The target was a KOW domain-containing protein from Caudoviricetes, possibly just one domain of it.

Target sequence: MTKFKTGDRVVVARGSNAKLGCKGEVTHYGSVQGTVFVLLDGDTPNNLRWFYEESLDLLVDTPETAPFNLCPKQLAVLEAATELSEARIKFEKALDALNNKQ

Starting antibody Fv, numbered sequentially along each chain: VH: QVQLVQSGAEVKKPGASVKVSCKASGYTFTRYLIHWVRQAPGQGLEWMGTIQLQSGTPNYAQKFQGRVSMTRDTSTSTVYMELSSLRYEDTAVYYCARDLGNDDDDDDLDEAITLQYWGQGTLVTVSS VL: QSVLTQPASVSGSPGQSITISCTGTSSGNFERIYTSWYQQHPGKAPKLMIYENDIRPSGVSSRFSGSKSGNTASLTISGLQAEDEADYYCFSELIETGIVFGGGTKLTVL

Predicted structure:
């Protein structure tokens, strides 16, 4: 019997540096024993990811319903981009104040 | 850098067995897959099976079930493919290949299987 | 032959672009599972050219590109050169069939 079934909600708990903490839904088992195809939250339906089943943990709680269920590393990039944008706005305001002194 | 060096050419009679070795250098013990792929003269590539190096668990193409055995020896970084009950149509070049993994324990495949590193090939000729 | 269908041959002239197709099955879930492409010159081991449908590994010329739409994956070679003359194979995993190469396509550069 397999550890997961189609439709199970899972999290990448180990074994993947790039996808650690990503959540998704199991679609089917691969032909290599112990491998599982998963649709990660935020991926398009035609971009199934392939994991060893031992890298995944079952999510027993209702999945988050937030509009963007980003992986932790994607969230870190988004947060850094926001900080950069805010710094750029602050710089532009200072430059404008310098140019518009009266 | 990863290299796969295979054993030399073999000539076998019908009904015999052949065991081809594939020694990895630059190998880091991780959850890599080693695949075996063969190519008959003038023909295309044919996937035969794979073995997970960490567990030793093989997976064989249905066509070869019952005739193929894949094993590994982690102490020598060597993978073996044995094909039994040889027939004339088993004449082929046999390749080992390793998937696109890396040196850390982040070896989950979050993409489909890819064959990044290839051995030089081993010609097996089955003739009487 | 293979459940991944490729044309047996394609040809083009130096400097032209060509596309090699690889068609799988809906029942095998081909449209949702990544495809890789391999180049093989006579007497040599295959070389990975494209993985994850459209990613080039380090050292592969930008003249090679991949795409996938529906149940058809495509390898496109632009600016054809004599050294591109080789056999090309797609590679994927299909439900029930398992891991499989396409039948191969011989590219001739005229």
């Amino acid at each position: 019997m397999t550890k997961f079934k189609t439709g199970d909600r899972v999290v990448v708990a180990r074994g993947s540096n790039a996808k650690l903490g990503c959540k998704g839904e199991v679609t089917h088992y691969g032909s290599v024993q112990g491998t599982v195809f998963v649709l990660l939250d935020g991926d398009t339906p035609n971009n199934l990811r392939w994991f060893y089943e031992e890298s995944l943990d079952l999510l027993v709680d209702t999945p988050e319903t937030a509009p963007f269920n980003l992986c932790p590393k994607q969230l870190a990039v988004l947060e850094a981009a926001t900080e950069l944008s805010e710094a750029r706005i602050k710089f532009e305001k200072a430059l404008d104040a310098l140019n518009n002194k009266q | 850098q990863v290299q796969l060096v295979q054993s030399g050419a073999e000539v076998k009679k019908p009904g015999a067995s052949v065991k081809v070795s594939c020694k990895a250098s630059g190998y880091t013990f991780t959850r890599y897959l080693i695949h075996w792929v063969r190519q008959a003269p003038g023909q295309g590539l044919e996937w035969m099976g794979t073995i997970q190096l960490q567990s030793g668990t093989p997976n064989y193409a249905q066509k070869f079930q019952g005739r193929v055995s894949m094993t590994r020896d982690t102490s020598t970084s060597t993978v073996y493919m044995e094909l039994s009950s040889l027939r004339y149509e088993d004449t082929a070049v046999y390749y080992c290949a390793r998937d696109l993994g890396n040196d850390d324990d982040d070896d989950d495949l979050d993409e489909a299987i890819t064959l990044q590193y290839w051995g030089q090939g081993t010609l097996v000729t089955v003739s009487s | 032959q293979s459940v991944l269908t490729q044309p047996a041959s394609v040809s083009g002239s130096p400097g032209q672009s060509i596309t090699i197709s690889c068609t799988g099955t809906s029942s095998g879930n081909f449209e949702r599972i990544y495809t890789s492409w391999y180049q093989q010159h006579p007497g040599k081991a295959p070389k990975l050219m494209i993985y994850e449908n459209d990613i080039r590994p380090s050292g592969v010329s930008s003249r090679f590109s991949g795409s996938k739409s529906g149940n058809t994956a495509s390898l496109t070679i632009s600016g054809l050169q004599a050294e591109d003359e080789a056999d090309y194979y797609c590679f994927s995993e299909l439900i029930e069939t398992g891991i499989v190469f396409g039948g191969g396509t011989k590219l001739t550069v005229l």

All structures and outcomes here were computed by a model, and none has been tested experimentally.

The first variant carried heavy-chain Asn59Leu and ranked far worse than the starting design. Asn59, in CDR-H2, had rested against target Val32 and Gln33 and formed a hydrogen bond to the Gln33 backbone. With leucine, the model could not place the antibody reliably. Leucine is similar in size but has no polar side-chain atoms, so this site probably needed a hydrogen-bonding partner for the target's main chain. The starting design remained the working design.

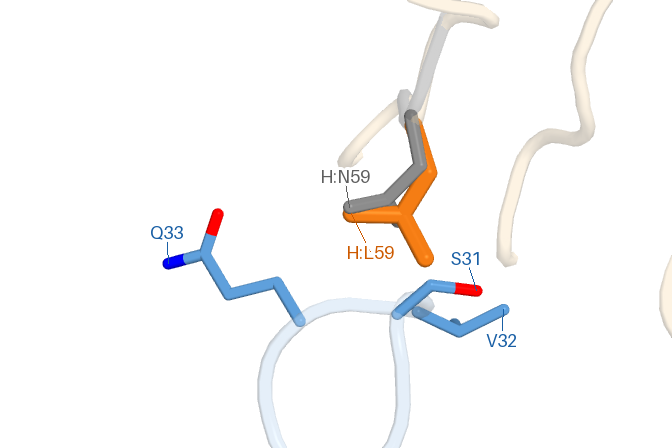
Heavy-chain Asn59Leu overlaid on the earlier pose, with the old side chain in gray, the new one in orange, and target Ser31, Val32 and Gln33 in blue. These views use one predicted model apiece and draw its polar contacts as dashes; the description keeps to bonds found in a majority of the models.

Light-chain Glu93Asp, in CDR-L3, was predicted to bind more weakly. Like glutamate, aspartate hydrogen-bonded to the side chain and backbone of target Ser31 and touched Phe37. Elsewhere, heavy-chain Gln52 lost target Tyr52 while other contacts formed. The shorter side chain may have forced the loops to adjust, but the contacts did not clearly explain the decline.

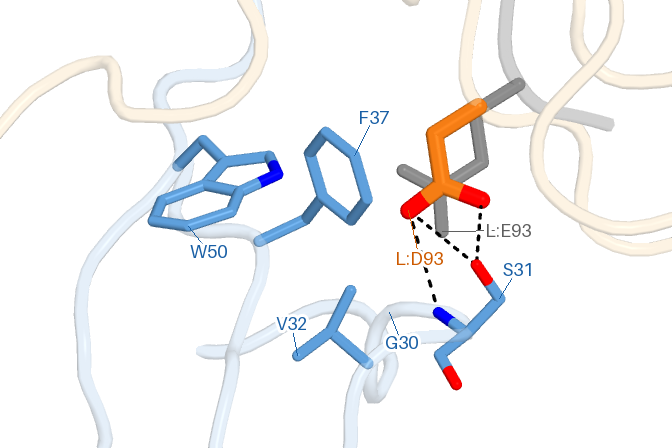
Light-chain Glu93Asp beside target Ser31, Val32 and Phe37.

Heavy-chain Arg31His and Asp108Glu were combined with light-chain Ile33Gln, and the variant was predicted to destabilize the complex severely. No dependable binding mode emerged. Heavy-chain Arg31 had made no lasting contact, Asp108 had touched target Ser16, and light-chain Ile33 had lain against target Phe37. Putting a polar amide against that aromatic ring was a plausible cost, though the substitutions could not be judged separately.

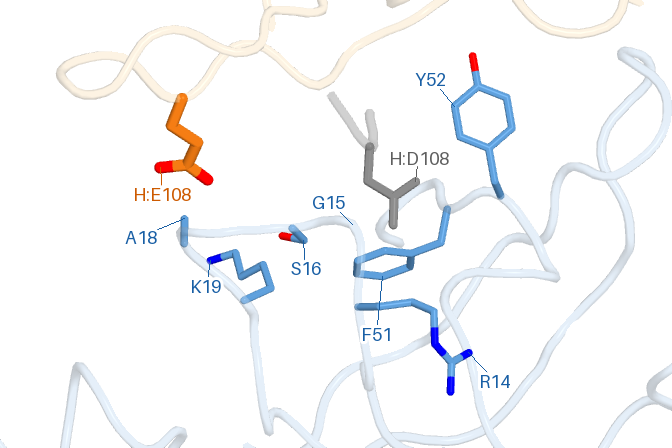
Heavy-chain Asp108Glu overlaid on the earlier pose, near target Gly15, Ser16 and Tyr52.

A variant with heavy-chain Arg31Asp, Asp99Asn and Asp110His ranked worse. Positions 31 and 99 had no stable contact with the target before or after. In CDR-H3, Asp110 had only grazed the surface, whereas histidine settled against target Lys19 and Phe51 and made a main-chain hydrogen bond with Trp50. Heavy-chain Glu111 also gained a salt bridge to target Arg49. These gains left the outcome unexplained, and showed that added contacts need not improve a design.

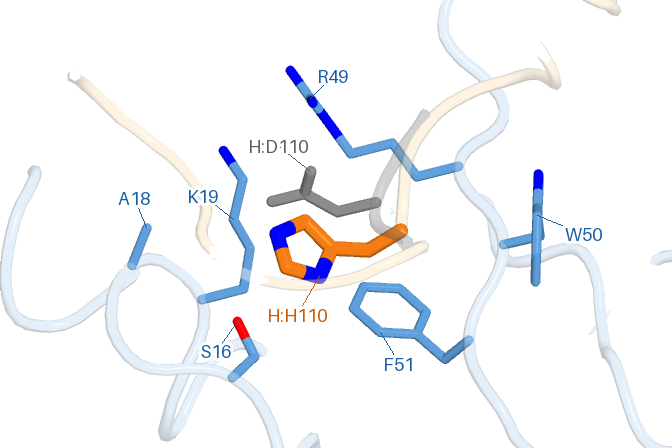
Heavy-chain Asp110His near target Lys19, Trp50 and Phe51.

Light-chain Tyr34Phe, in CDR-L1, was predicted to stabilize the complex. Tyrosine had touched target Asn47, and phenylalanine kept that contact while also reaching Arg49. The substitution removed only a hydroxyl, leaving a ring that could lie against the flat amide and guanidinium groups or the carbons leading to them. The ring may have fitted a little more closely in this setting. This variant became the working design.

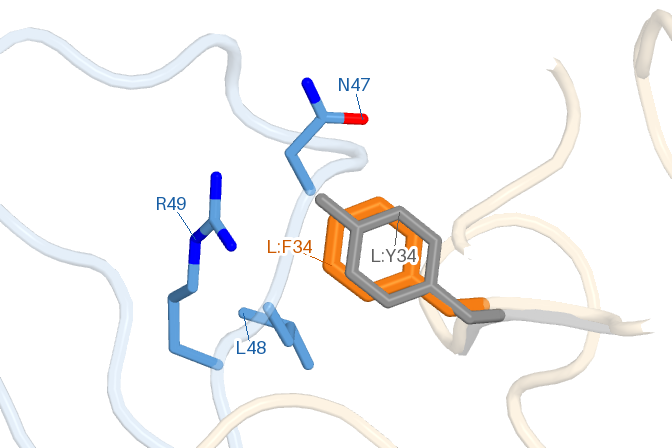
Light-chain Tyr34Phe beside target Asn47, Leu48 and Arg49.

Next came heavy-chain Arg31Trp and Asp107Ile with light-chain Arg32Ile, which together ranked far worse. The model found no convincing arrangement for the complex. In the working design, heavy-chain Arg31 now touched target Tyr52 and hydrogen-bonded to it through its own backbone, while Asp107 only brushed Asn17 and Ala18. Light-chain Arg32 was more deeply engaged: it hydrogen-bonded to the backbone of target Pro45, lay along Asn46 and Leu48, and paired its main chain with that of Leu48. Isoleucine could not supply the side-chain hydrogen bond, making this a likely but unproven contributor.

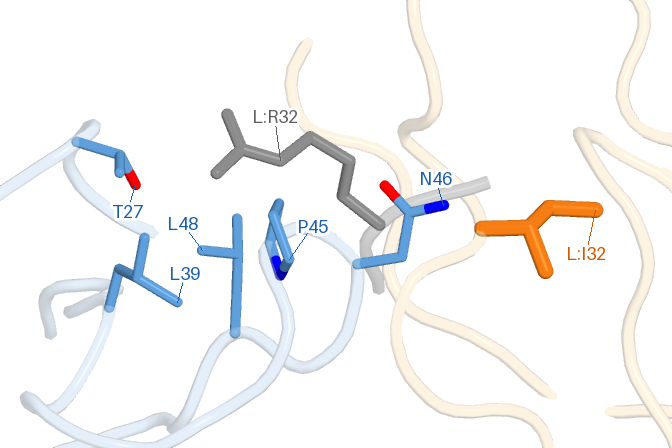
Light-chain Arg32Ile overlaid on the earlier pose, near target Pro45, Asn46 and Leu48.

The combination of heavy-chain Ser55Lys, Asn102Asp and Glu111Asp was predicted to bind more tightly. In CDR-H2, Ser55 had no regular partner, but the longer, positive lysine formed a salt bridge with target Glu54. Position 102 stayed out of the interface. Glu111 had paired with target Arg49, and aspartate kept this pairing while adding a salt bridge to Lys19 and a main-chain hydrogen bond with Trp50. Nearby, heavy-chain Asp107 gained hydrogen bonds to target Ser16 and the Asn17 backbone, although Asp110 lost touch with Phe51. Better charge matching was a reasonable explanation, but no single substitution could take the credit. All three entered the working design.

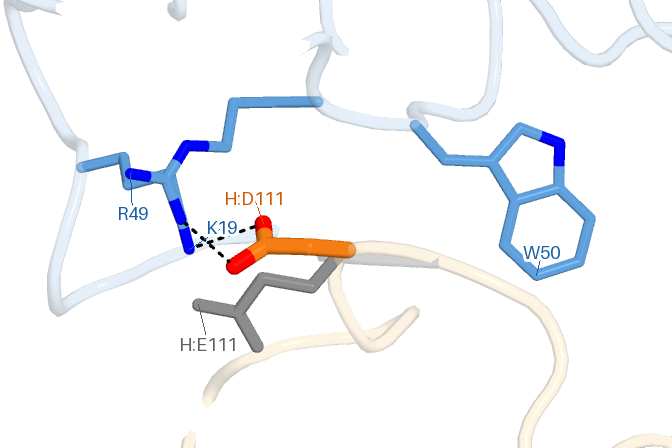
Heavy-chain Glu111Asp with target Lys19, Arg49 and Trp50.

With heavy-chain Asp110His and Ile113Thr and light-chain Arg32Val, the antibody was predicted to bind much more weakly. Its placement on the target became uncertain. Asp110 had scarcely reached target Trp50, but Ile113 had given that ring a hydrophobic neighbor, a role less suited to the smaller, polar threonine. Valine, meanwhile, lacked the reach and hydrogen-bond donors that light-chain Arg32 had offered the loop around target Pro45. Either loss could have mattered.

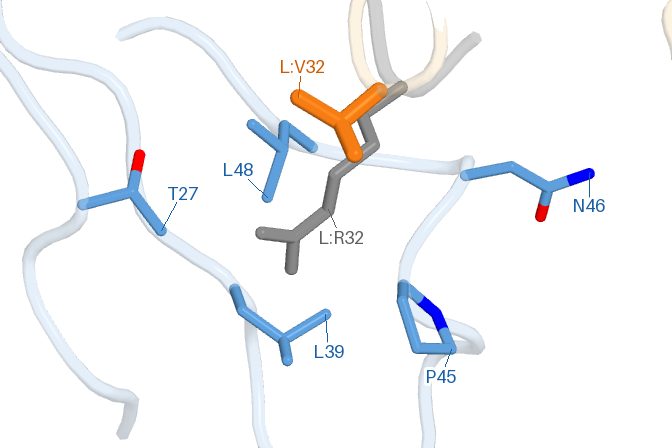
Light-chain Arg32Val near target Pro45, Asn46 and Leu48.

Heavy-chain Asp108Glu, made alone, ranked about the same as the working design and was not retained. Both residues touched target Gly15 and Tyr52 and made a main-chain hydrogen bond with Gly15. Such a bond does not require a particular side chain, which may be why the extra methylene was tolerated. This also suggested that the earlier decline with Asp108Glu owed more to heavy-chain Arg31His or light-chain Ile33Gln, although the background had since changed.

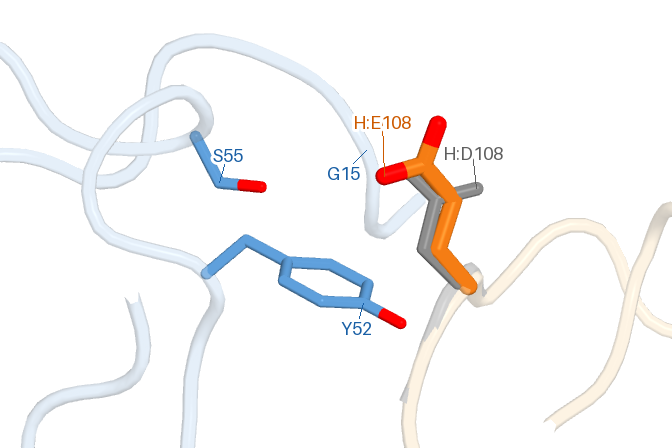
Heavy-chain Asp108Glu beside target Gly15, Tyr52 and Ser55.

The single substitution light-chain Arg32Trp was predicted to destabilize the complex greatly. The model no longer settled on a binding position, and this time the effect belonged to position 32 alone. Arginine had extended along target Asn46 and Leu48 and hydrogen-bonded to the Pro45 backbone. Tryptophan is also large and has a donor, but its rigid rings probably could not follow the same path.

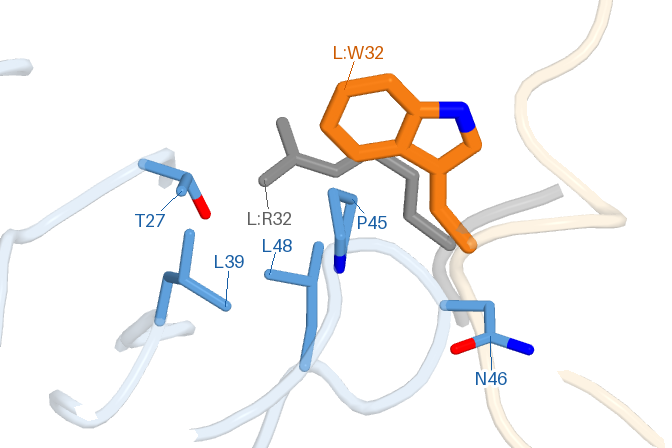
Light-chain Arg32Trp near target Pro45, Asn46 and Leu48.

Heavy-chain Asp108Asn left the ranking essentially unchanged. The neutral amide no longer held the contacts with target Gly15 and Tyr52. Along the same loop, heavy-chain Asp106 released target Asn17 and Asp107 released Ser16, while Asp104 and Asp105 took up hydrogen bonds with Asn17, and Asp105 touched Ser16. This aspartate-rich stretch appeared able to meet the target in more than one way, with neighbors standing in for each other. The working design kept Asp108.

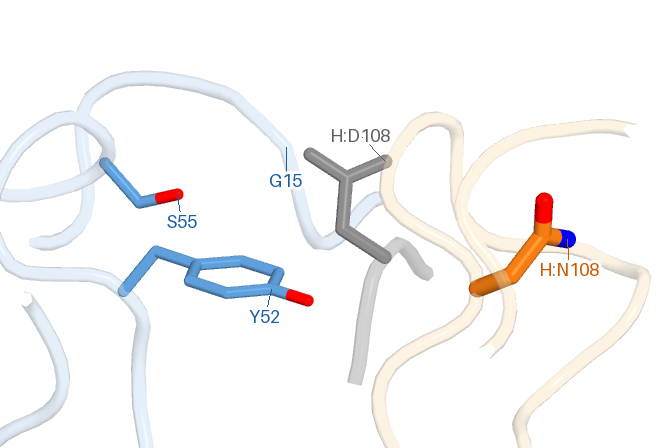
Heavy-chain Asp108Asn near target Gly15, Tyr52 and Ser55.

Light-chain Arg32Tyr, Phe34Leu and Gly98Asn together ranked far worse. No trustworthy pose was obtained. The variant removed both the arginine that held the target's Pro45 loop and the ring that covered Asn47 and Arg49. It also added a side chain in CDR-L3, where glycine had just skimmed target Ser31. The result agreed with a need for Arg32 without isolating it.

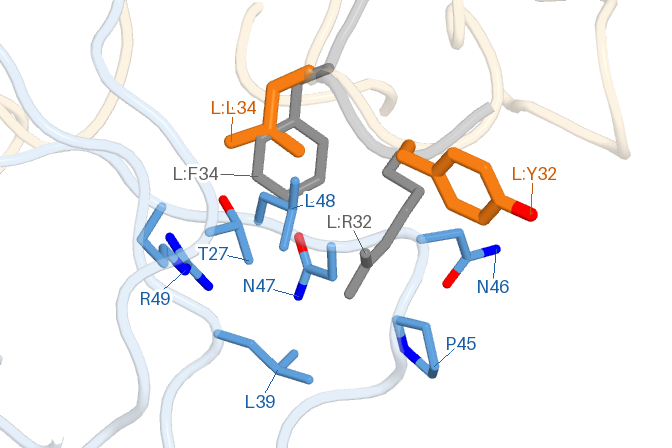
Light-chain Arg32Tyr and Phe34Leu along target Pro45, Asn46, Asn47, Leu48 and Arg49.

Heavy-chain Leu33Arg and Ile113Pro, joined by light-chain Phe34Trp, were predicted to weaken binding sharply. The antibody shifted on the target. In CDR-H1, arginine kept leucine's contact with target Trp50 and added a hydrogen bond to Tyr52, but proline at 113 lost Trp50. The tryptophan at light-chain 34 lay against target Phe37 in place of Asn47 and Arg49, and heavy-chain Asp107 lost its hold on Ser16 and Asn17. A larger ring, a buried charge or a constrained backbone could each have disturbed the fit.

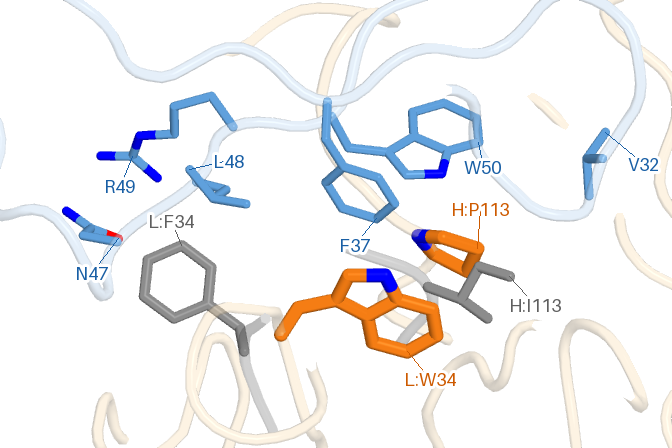
Light-chain Phe34Trp and heavy-chain Ile113Pro near target Phe37, Asn47, Arg49 and Trp50.

The light-chain Glu93Asn variant ranked worse. Asparagine gave up the hydrogen bonds to target Ser31 and the contact with Phe37, and touched Trp50 instead. The pose moved, with heavy-chain Leu33 trading target Trp50 for Tyr52 and Asp107 leaving Ser16. Both shorter replacements at 93 had therefore fared worse, suggesting that glutamate's length mattered. Since only aspartate had preserved the bonds to Ser31, the carboxylate probably helped to hold the pose.

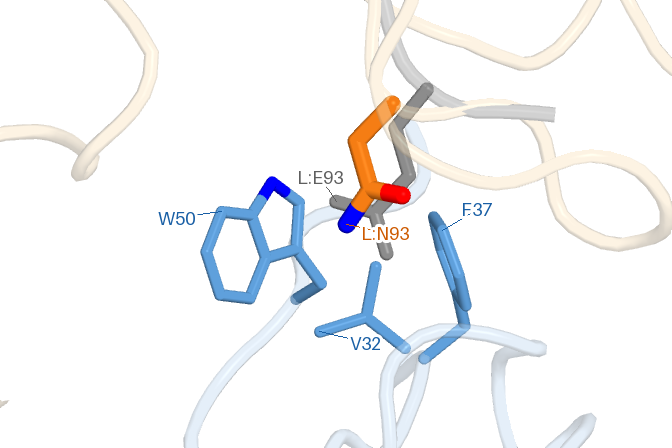
Light-chain Glu93Asn near target Val32, Phe37 and Trp50, with the old binder overlaid on the new pose.

For heavy-chain Leu109Ala and Asp111Met with light-chain Glu52Asp, the prediction was a much less stable complex. Leu109 had nestled against target Trp50, Phe51 and Tyr52, whereas alanine made only glancing contact with Arg49 and Phe51. Methionine lost the salt bridges of Asp111 to target Lys19 and Arg49, along with its main-chain bond to Trp50. In CDR-L2, aspartate preserved the salt bridge from position 52 to target Arg49. The heavy-chain losses thus seemed the likelier causes, and a new pairing of heavy-chain Asp108 with target Lys19 did not make up for them.

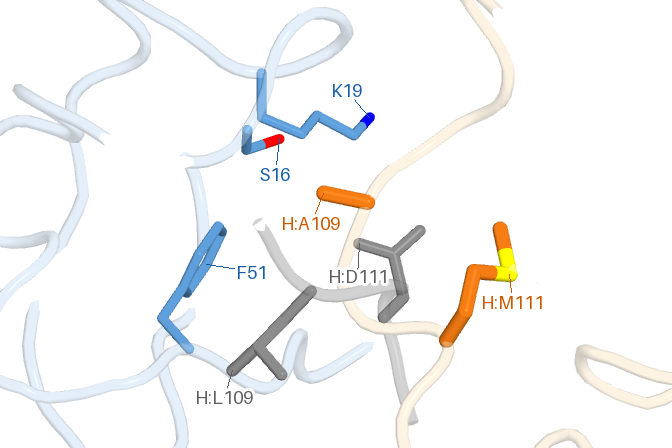
Heavy-chain Leu109Ala and Asp111Met near target Ser16, Lys19 and Phe51, with the old binder overlaid on the new pose.

Heavy-chain Leu109His was predicted to bind about as tightly as the working design. Histidine covered the same target residues, Trp50, Phe51 and Tyr52, and added a hydrogen bond to the Trp50 backbone. However, heavy-chain Gln52 and Asp108 lost contact with target Tyr52, perhaps offsetting the gain. The site seemed to accept some polarity as long as the side chain filled the space. Leucine was kept.

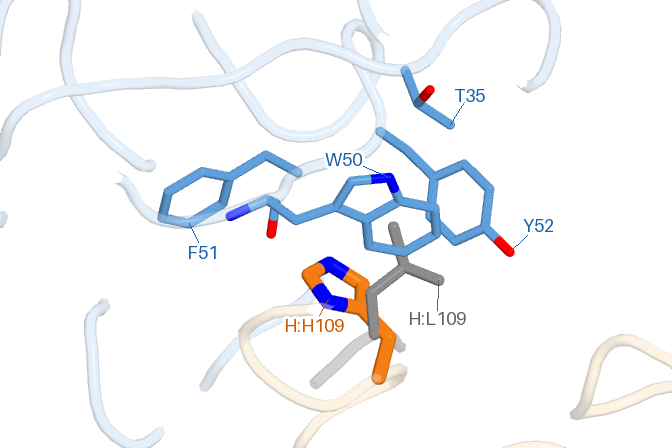
Heavy-chain Leu109His against target Trp50, Phe51 and Tyr52.

Light-chain Phe34Thr ranked far worse. Phenylalanine had spanned target Asn47 and Arg49, but threonine hardly reached Asn47. Heavy-chain contacts with target Ser16, Asn17 and Tyr52 were lost as well. The small, branched side chain probably left a gap whose effects spread across the interface.

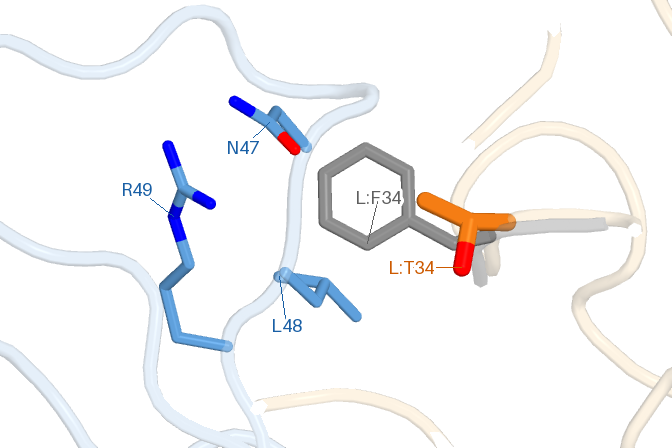
Light-chain Phe34Thr near target Asn47, Leu48 and Arg49.

Light-chain Phe34Tyr, which restored the original residue, made no clear difference to the ranking. Tyrosine touched target Asn47 but not Arg49, and the salt bridge from light-chain Glu52 to Arg49 disappeared. The earlier advantage of phenylalanine may therefore have been small or dependent on the surrounding sequence. Having a ring here seemed to matter more than the hydroxyl, and Phe34 stayed.

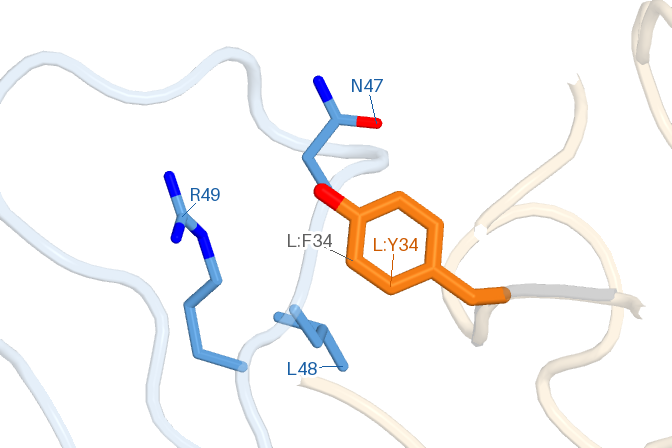
Light-chain Phe34Tyr beside target Asn47, Leu48 and Arg49.

The best design overall carried light-chain Tyr34Phe and heavy-chain Ser55Lys, Asn102Asp and Glu111Asp. It ranked better than the starting design, and its interface was predicted with moderate confidence.

Final sequence: VH: QVQLVQSGAEVKKPGASVKVSCKASGYTFTRYLIHWVRQAPGQGLEWMGTIQLQKGTPNYAQKFQGRVSMTRDTSTSTVYMELSSLRYEDTAVYYCARDLGDDDDDDDLDDAITLQYWGQGTLVTVSS VL: QSVLTQPASVSGSPGQSITISCTGTSSGNFERIFTSWYQQHPGKAPKLMIYENDIRPSGVSSRFSGSKSGNTASLTISGLQAEDEADYYCFSELIETGIVFGGGTKLTVL

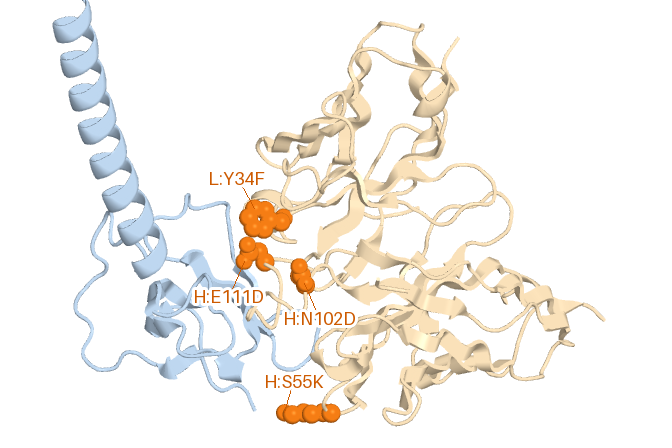
The final complex, with the target in pale blue, the binder in pale orange and the side chains that differ from the start as orange spheres.

The predictions favored a binder that gripped the target's Pro45 to Tyr52 segment and its loop around Ser31 together. Single substitutions gave the firmest evidence: a long, flexible arginine at light-chain 32 for the target's Pro45 backbone, phenylalanine or tyrosine at light-chain 34 by Asn47, a full-length glutamate at light-chain 93 for Ser31, and a hydrogen-bonding asparagine at heavy-chain 59 for the Gln33 backbone. Heavy-chain 109 did equally well with leucine or histidine against target Trp50, Phe51 and Tyr52, while heavy-chain 108 tolerated aspartate, glutamate or asparagine.

Less directly, the predictions favored hydrophobic side chains at heavy-chain 33 and 113 against target Trp50, and at light-chain 33 against Phe37. They also supported matched charges, with heavy-chain Asp111 between target Lys19 and Arg49, an acid at light-chain 52 near Arg49, and heavy-chain Lys55 opposite Glu54. The changes to avoid were replacing light-chain Arg32, shrinking the ring at light-chain 34, shortening light-chain Glu93, and putting a nonpolar side chain at heavy-chain 59.